# Fitting a minibinder to a Halobacillus DUF3237 protein

The target is a DUF3237 domain-containing protein from Halobacillus. Its binding site spans an N-terminal strand, the loop that follows, and a neighbouring face of strands bearing aromatic and arginine side chains. All structures and binding effects here are computed, not measured.

Target sequence: MSRTISRGNNLIFHTDPGGQTIRAGKWVDVTKSYPDGINVSPFYTIRVFGGNRVVSEGPVTFKLIMKIDQVSFLMLDTITVSPGEQFTKTYDVPGTGLAIKAEADVGGGIDAVDVAVFGYKF

Starting binder: SPPYYELSDEQMDVVEELRALARRLGLSDEDIEMVIQSAASQFDVDGAPKDKVIEFSLIMIDNFAKNQ

Predicted starting complex, target first:
């Protein structure tokens, strides 16, 4: 009967398991379902996973944007990832919202990316 | 939200296999938790198909294994 996995209250965002597609020379707002960004205000630190799938035709640049207040934003990081490569980074949280954008190089066809974000209250 | 993810027997079998693989590859407990929490959420919250959850999870496991 008990087929449960305890929530650690850590997972705050992930892309669809099929990945987020991006056409060459375009960008996509990975967190577009959250107009004010993912609410990260409850956390002291966050851990961001981002990957560029092996089937992607070119590099992808991830831009991590932190909303400090209604009008103030910080470019938290910019990471460029080749097909088949990934990153995981930890950040102190200086604000309330995290937006993630991904941009595909102009030379590729279609790229596919994956993102997950974890938050830590301690 | 409830304090847990609720999975079917089939979904739990997948999660157990992913956990075993991650342990065999020597991932840290923190990395394993990240993989398992992501897979459980994709099953319970997103209702995602088994093959897509496995694909996402293997990508994450590969990343963590390479960064050890």
């Amino acid at each position: 009967m008990s087929r449960t996995i305890s929530r650690g209250n850590n997972l705050i965002f992930h892309t669809d398991p099929g990945g987020q597609t991006i056409r060459a020379g375009k960008w996509v707002d990975v967190t577009k379902s959250y107009p004010d960004g993912i609410n990260v205000s409850p956390f002291y630190t966050i851990r961001v996973f981002g990957g560029n799938r092996v089937v992607s035709e070119g590099p992808v640049t991830f831009k991590l944007i932190m909303k400090i207040d209604q009008v103030s934003f910080l470019m938290l990081d910019t990471i460029t990832v080749s097909p088949g490569e990934q990153f995981t980074k930890t950040y102190d949280v200086p604000g309330t919202g995290l937006a993630i954008k991904a941009e595909a190089d102009v030379g590729g066809g279609i790229d596919a990316v994956d993102v997950a974000v974890f938050g830590y209250k301690f | 939200s409830p304090p847990y993810y609720e999975l079917s027997d089939e979904q739990m079998d997948v999660v157990e296999e992913l956990r075993a693989l991650a342990r065999r590859l020597g991932l840290s407990d923190e990395d394993i938790e990240m993989v398992i929490q992501s897979a459980a959420s994709q099953f319970d919250v997103d209702g995602a198909p088994k093959d897509k959850v496995i694909e996402f999870s293997l990508i994450m496991i590969d990343n963590f294994a390479k960064n050890q």

The binder has 68 residues, arranged as a short strand and three helices. Each mutant is made from, and compared with, the best design so far, called the reference.

## The target's Arg47 and Pro17

The Asp31→Ala mutant, altered in binder helix 2, is predicted to associate about as readily as the starting design. Aspartate forms a salt bridge with target Arg47, while alanine makes no lasting contact. The bridge appears dispensable, perhaps because binder Glu30 also pairs with that arginine. The reference stays as it is.

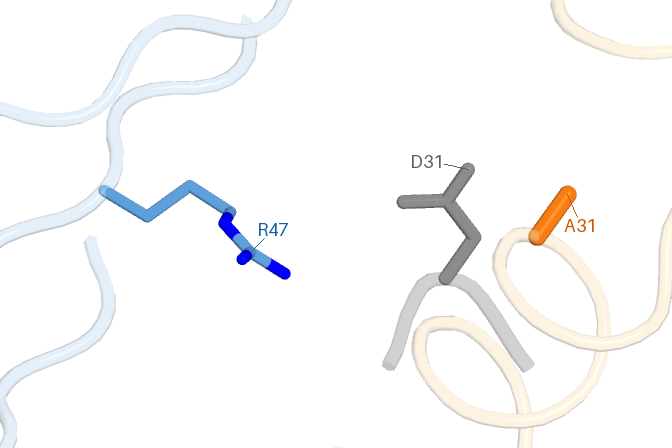
Asp31→Ala beside target Arg47, with the old side chain in gray, the new one in orange and target residues in blue. These views use one predicted model apiece and draw its polar contacts as dashes; the text counts only contacts that most of the models share.

With Val53→Phe in helix 3, the binder is expected to bind far less readily. Valine only grazes target Pro17, and the mutant has no reliable bound arrangement. A light contact need not mean spare room: the ring may crowd the target's loop or the binder's own helices. Valine stays.

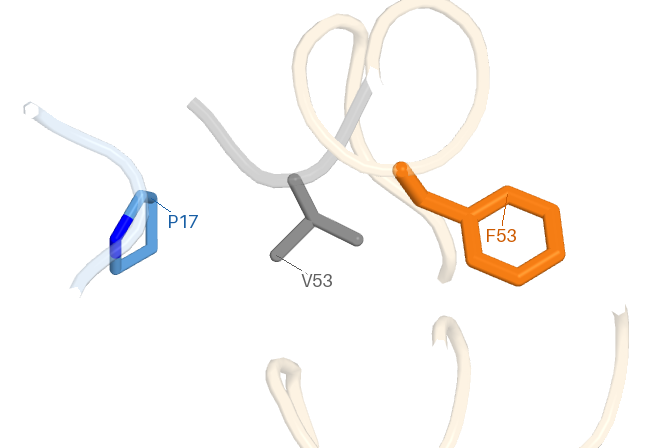
Val53→Phe next to target Pro17.

Ala48→Ile, in the loop between binder helices 2 and 3, seems to hurt predicted binding. Alanine rests against target Pro17, but with isoleucine the binder's placement becomes uncertain. A methyl group may be about all this spot accommodates, and alanine is kept.

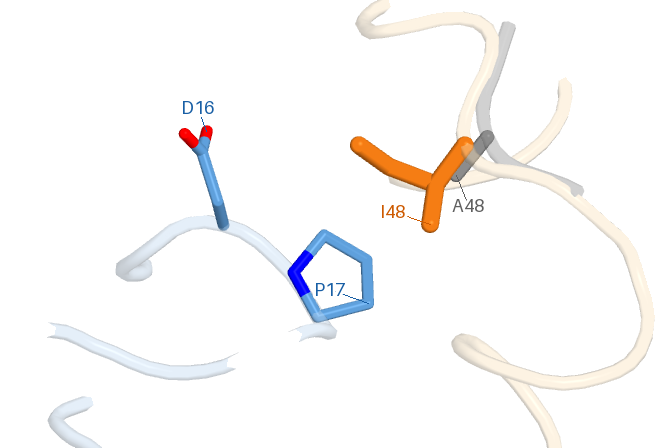
Ala48→Ile, laid onto the reference's pose, near target Asp16 and Pro17.

Against the same baseline, Phe56→Arg in helix 3 lowers computed affinity and is dropped. Phenylalanine lies against target Pro17 and Asp114, whereas the mutant yields no convincing complex. Arginine could in principle pair with the aspartate, but a flexible, charged chain is probably a poor substitute for a flat ring against proline.

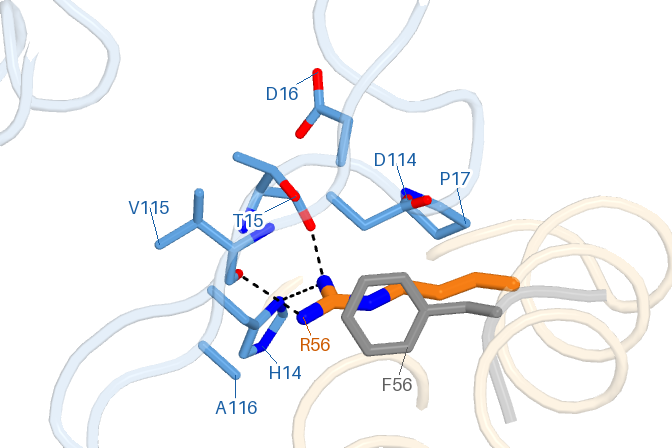
Phe56→Arg among target residues including Asp16, Pro17, Asp114 and Ala116.

## Along the target's N-terminal strand

Pro2→Asn, in the binder's opening loop, probably leaves the modelled complex about as tight. Proline's backbone hydrogen-bonds to target Arg7, which asparagine only brushes. Binder Tyr4 gains a contact with target Ser6, while binder Ala40 loses one with target Ile5. This end of the chain looks tolerant, and the reference keeps proline.

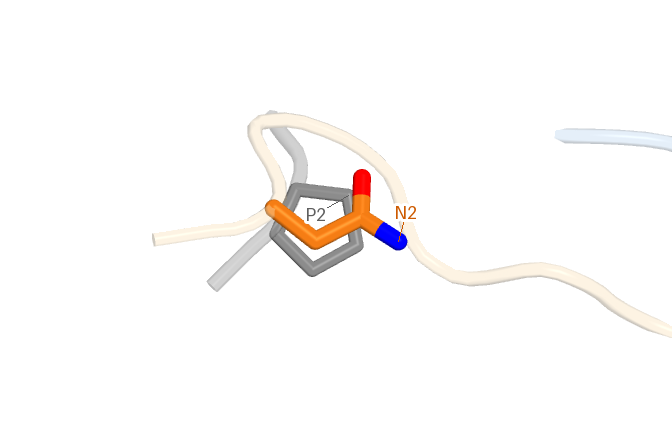
Pro2→Asn, with no target residue near enough to be drawn.

If Met12→Phe is made in helix 1, binding is predicted to be far better. Methionine lies across target Arg3, Thr4 and Ile5, and phenylalanine touches just Arg3 and Ile5, so the contacts alone do not explain the gain. A rigid ring may cover the isoleucine and the arginine's hydrocarbon stem more snugly, with less flexibility to lose on binding. This mutant becomes the reference.

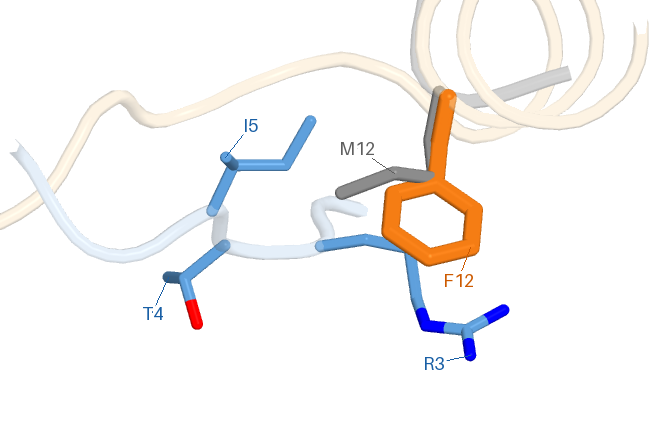
Met12→Phe alongside target Arg3, Thr4 and Ile5.

The Leu7→Pro mutant, changed in the binder's strand, is expected to associate far less readily than this new reference. Leucine touches target Ile5 and shares a backbone hydrogen bond with target Arg3. With proline, no dependable pose emerges. Proline lacks an amide hydrogen and restricts backbone shape, so it plausibly disrupts the pairing of the strands. Leucine remains.

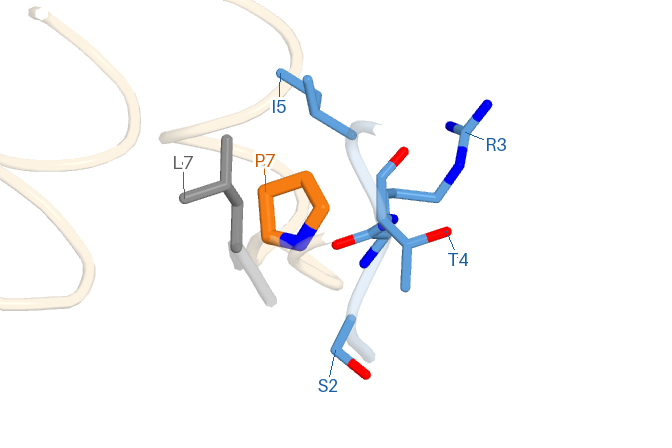
Leu7→Pro, laid onto the reference's pose, with target Ser2, Arg3, Thr4 and Ile5.

## Helices facing the target's His14 and Ile5

Carrying Ser41→His in helix 2, the modelled binder binds less readily. Serine's hydrogen bond to target His14 gives way to packing against target Leu11, and binder Met34 loses touch with target Ala116. The new contact apparently cannot replace a well-placed hydroxyl, so the change is set aside.

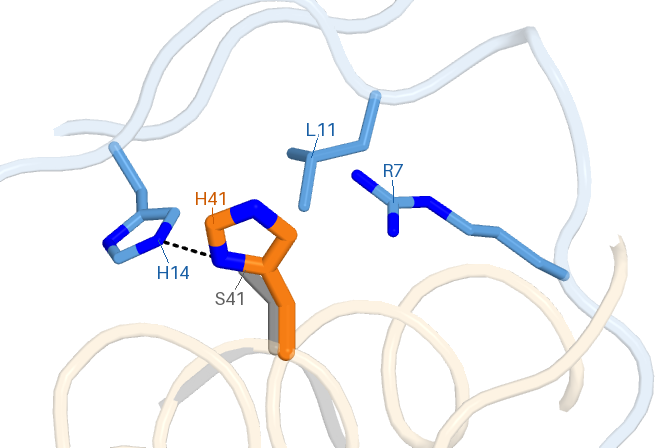
Ser41→His near target Arg7, Leu11 and His14.

Ser41→Asn, at the same position, seems to hurt predicted binding severely. It too trades the bond to target His14 for contact with target Leu11. Asparagine is smaller than histidine yet fares worse, a gap the contacts do not explain. Both may reach too far to reproduce the bond made by serine, which is retained.

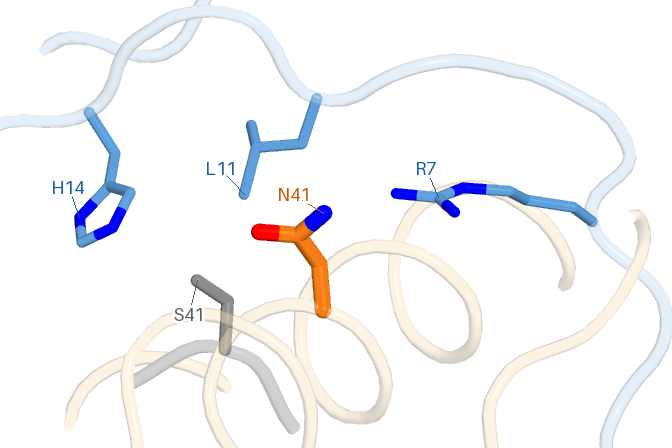
Ser41→Asn near target Arg7, Leu11 and His14.

Relative to the reference, Phe12→Asn in helix 1 sharply lowers computed affinity. The ring that covers target Arg3 and Ile5 is gone, and the binder cannot be placed with confidence. Together with the methionine comparison, this suggests that the position needs a broad nonpolar surface, which a short amide cannot supply. Phenylalanine stays.

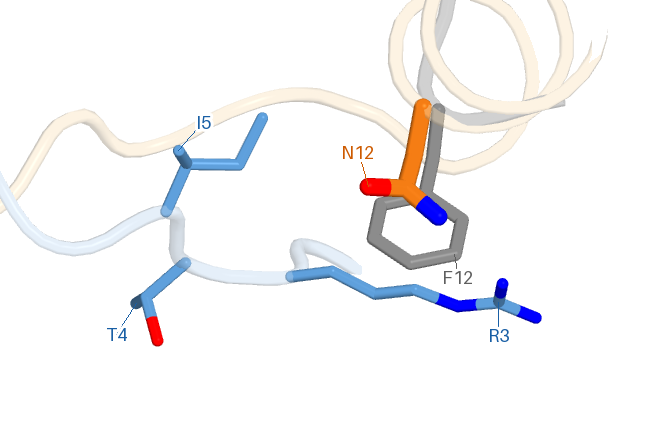
Phe12→Asn alongside target Arg3, Thr4 and Ile5.

Ser38→Val, in helix 2, is predicted to leave the binder holding on much more tightly. Serine only skims target Leu11 and Phe118, whereas valine settles against target His14. Binder Gln42 also gains a hydrogen bond to the backbone of target Thr15, and the backbone of binder Pro2 gains one to target Arg7. Valine's methyl groups may fill a largely nonpolar gap and steady the surrounding interface. It joins Phe12 in the reference.

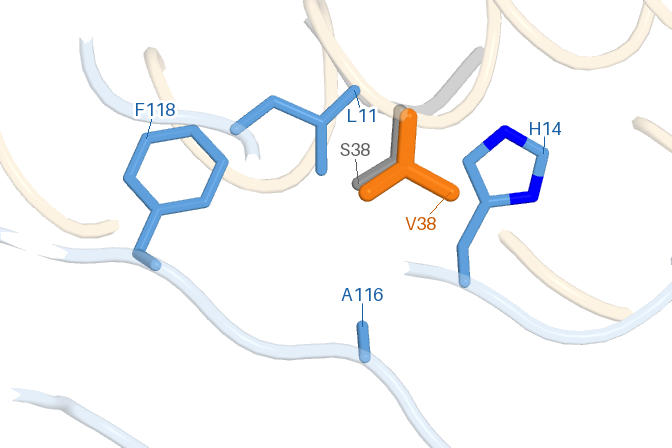
Ser38→Val amid target Leu11, His14, Ala116 and Phe118.

## The binder's third helix

If Val53→Leu is made, binding is expected to be far poorer. Valine again makes only glancing contact with target Pro17, and the leucine mutant has no trustworthy pose. Both larger replacements fare badly despite being nonpolar, which points to limited space. The reference keeps valine.

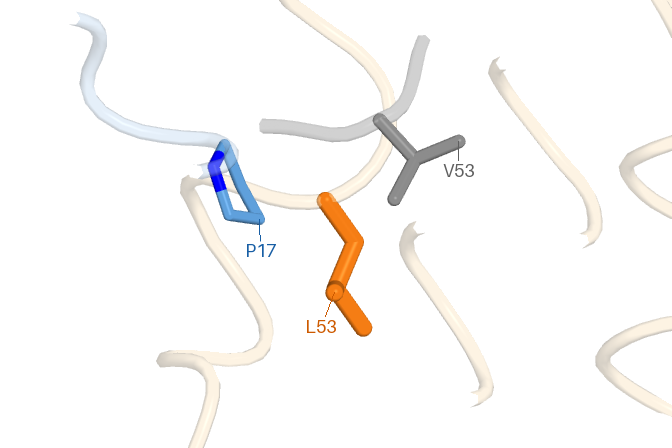
Val53→Leu next to target Pro17.

The Phe56→His mutant is predicted to associate far less readily than the reference and is not kept. Histidine still meets target Pro17 and Asp114, so its direct contacts do not account for the drop, although some helix 2 contacts shift. Since arginine also does poorly, the nonpolar character of phenylalanine probably matters as well as its flat shape.

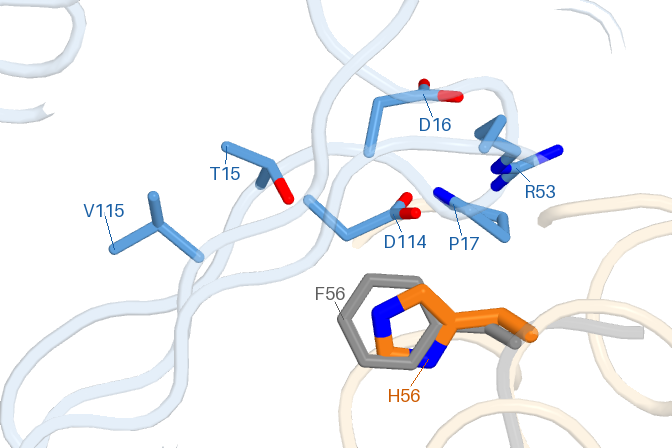
Phe56→His among target residues including Asp16, Pro17, Arg53 and Asp114.

Asn63→His, further along the helix, seems to help computed binding. Histidine preserves asparagine's packing against target Phe49 and Gln86 and its hydrogen bond to target Thr88, and also reaches target Phe87. The likely advantage is a ring that offers more surface while remaining able to hydrogen-bond. His63 is carried forward with Phe12 and Val38.

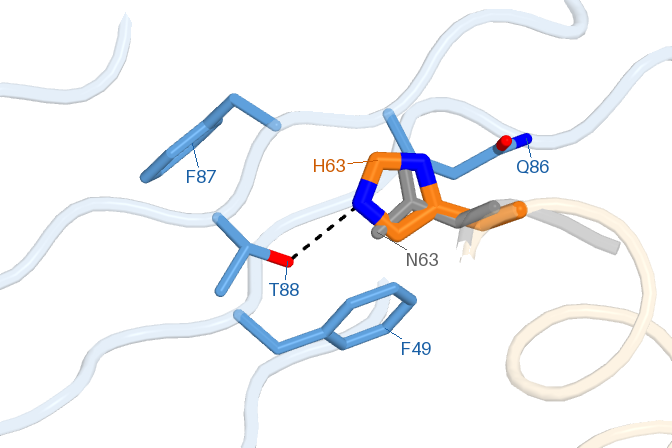
Asn63→His with target Phe49, Gln86, Phe87 and Thr88.

## The sheet face and the paired strands

With this reference as the baseline, Glu30→Thr in helix 2 keeps predicted affinity about level. Glutamate forms a salt bridge with target Arg47 and a hydrogen bond with target Tyr120, and the shorter threonine hardly reaches either. Competition from water may make these polar contacts worth little, and binder Asp31 is still there to pair with the arginine. The reference is unchanged.

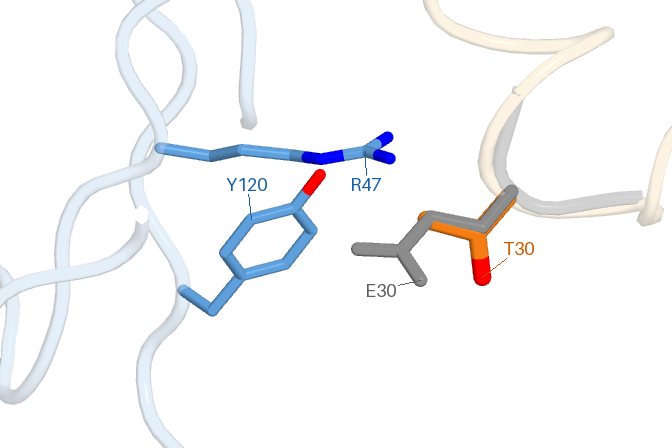
Glu30→Thr beside target Arg47 and Tyr120.

Leu7→Pro, now made in the current reference's strand, probably leaves the modelled binder attached far less tightly. This time there is a pose to inspect: proline touches target Thr4 and Ile5, but the backbone hydrogen bond to target Arg3 is missing. That supports the idea that extra packing cannot make up for broken strand pairing. Leucine again stays.

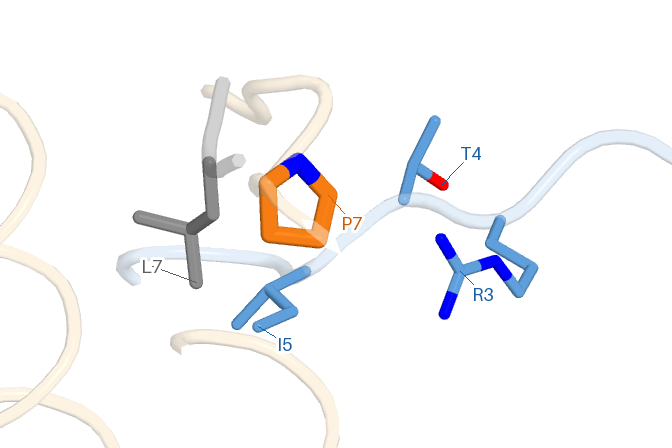
Leu7→Pro alongside target Arg3, Thr4 and Ile5.

If Met34→Phe is made in helix 2, binding is expected to be comparable. Methionine already covers target Arg47, Ala116 and Phe118, and the ring extends that footprint to target Phe49 and Val117. Binder Glu30, meanwhile, stops packing against target Arg47. The wider contact brings no clear benefit, perhaps because methionine fills the space adequately, and the change is not adopted.

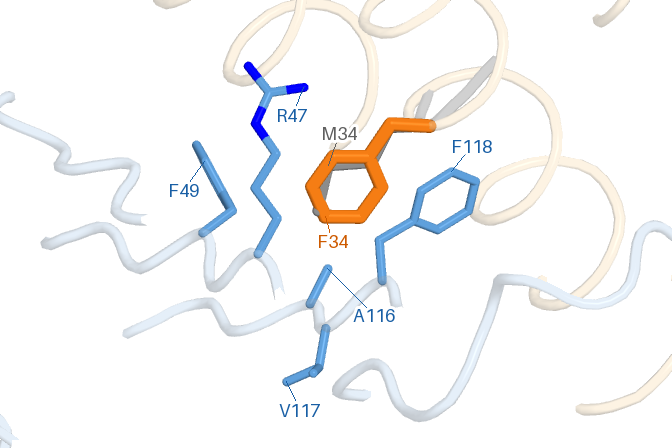
Met34→Phe with target Arg47, Phe49, Ala116, Val117 and Phe118.

## The whole interface

The best design in the series combines Met12→Phe, Ser38→Val and Asn63→His. It is predicted to bind far better than the starting design, through a confidently modelled interface.

Final binder: SPPYYELSDEQFDVVEELRALARRLGLSDEDIEMVIQVAASQFDVDGAPKDKVIEFSLIMIDHFAKNQ

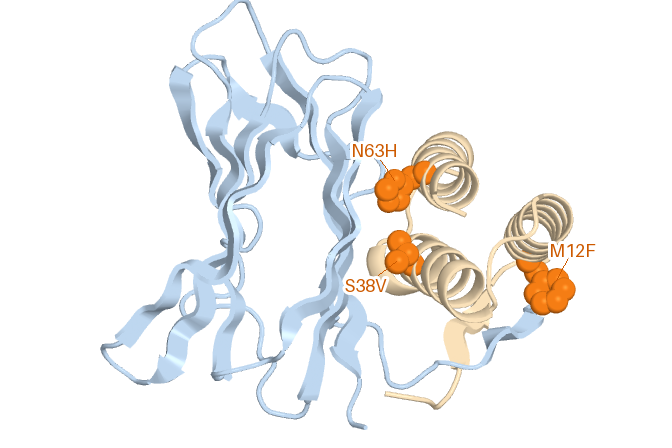
The final complex, with the target in pale blue, the binder in pale orange and the side chains that differ from the start as orange spheres.

The predictions favor a binder that pairs its backbone with the target's N-terminal strand and covers target Arg3 and Ile5 with a large nonpolar ring at position 12. Beside target His14, they favor a compact hydrophobic residue at binder position 38 and a small hydrogen-bonding serine at 41. Helix 3 does best with phenylalanine at 56 against target Pro17, and with histidine at 63, where it can both pack and hydrogen-bond.

They argue against proline at binder position 7, polar replacements at 12 or 56, and larger side chains at 41, 48 or 53. There is more freedom at position 2, at 34, where methionine and phenylalanine serve about equally, and at the acidic positions 30 and 31, each of which tolerates losing its charge while the other keeps it.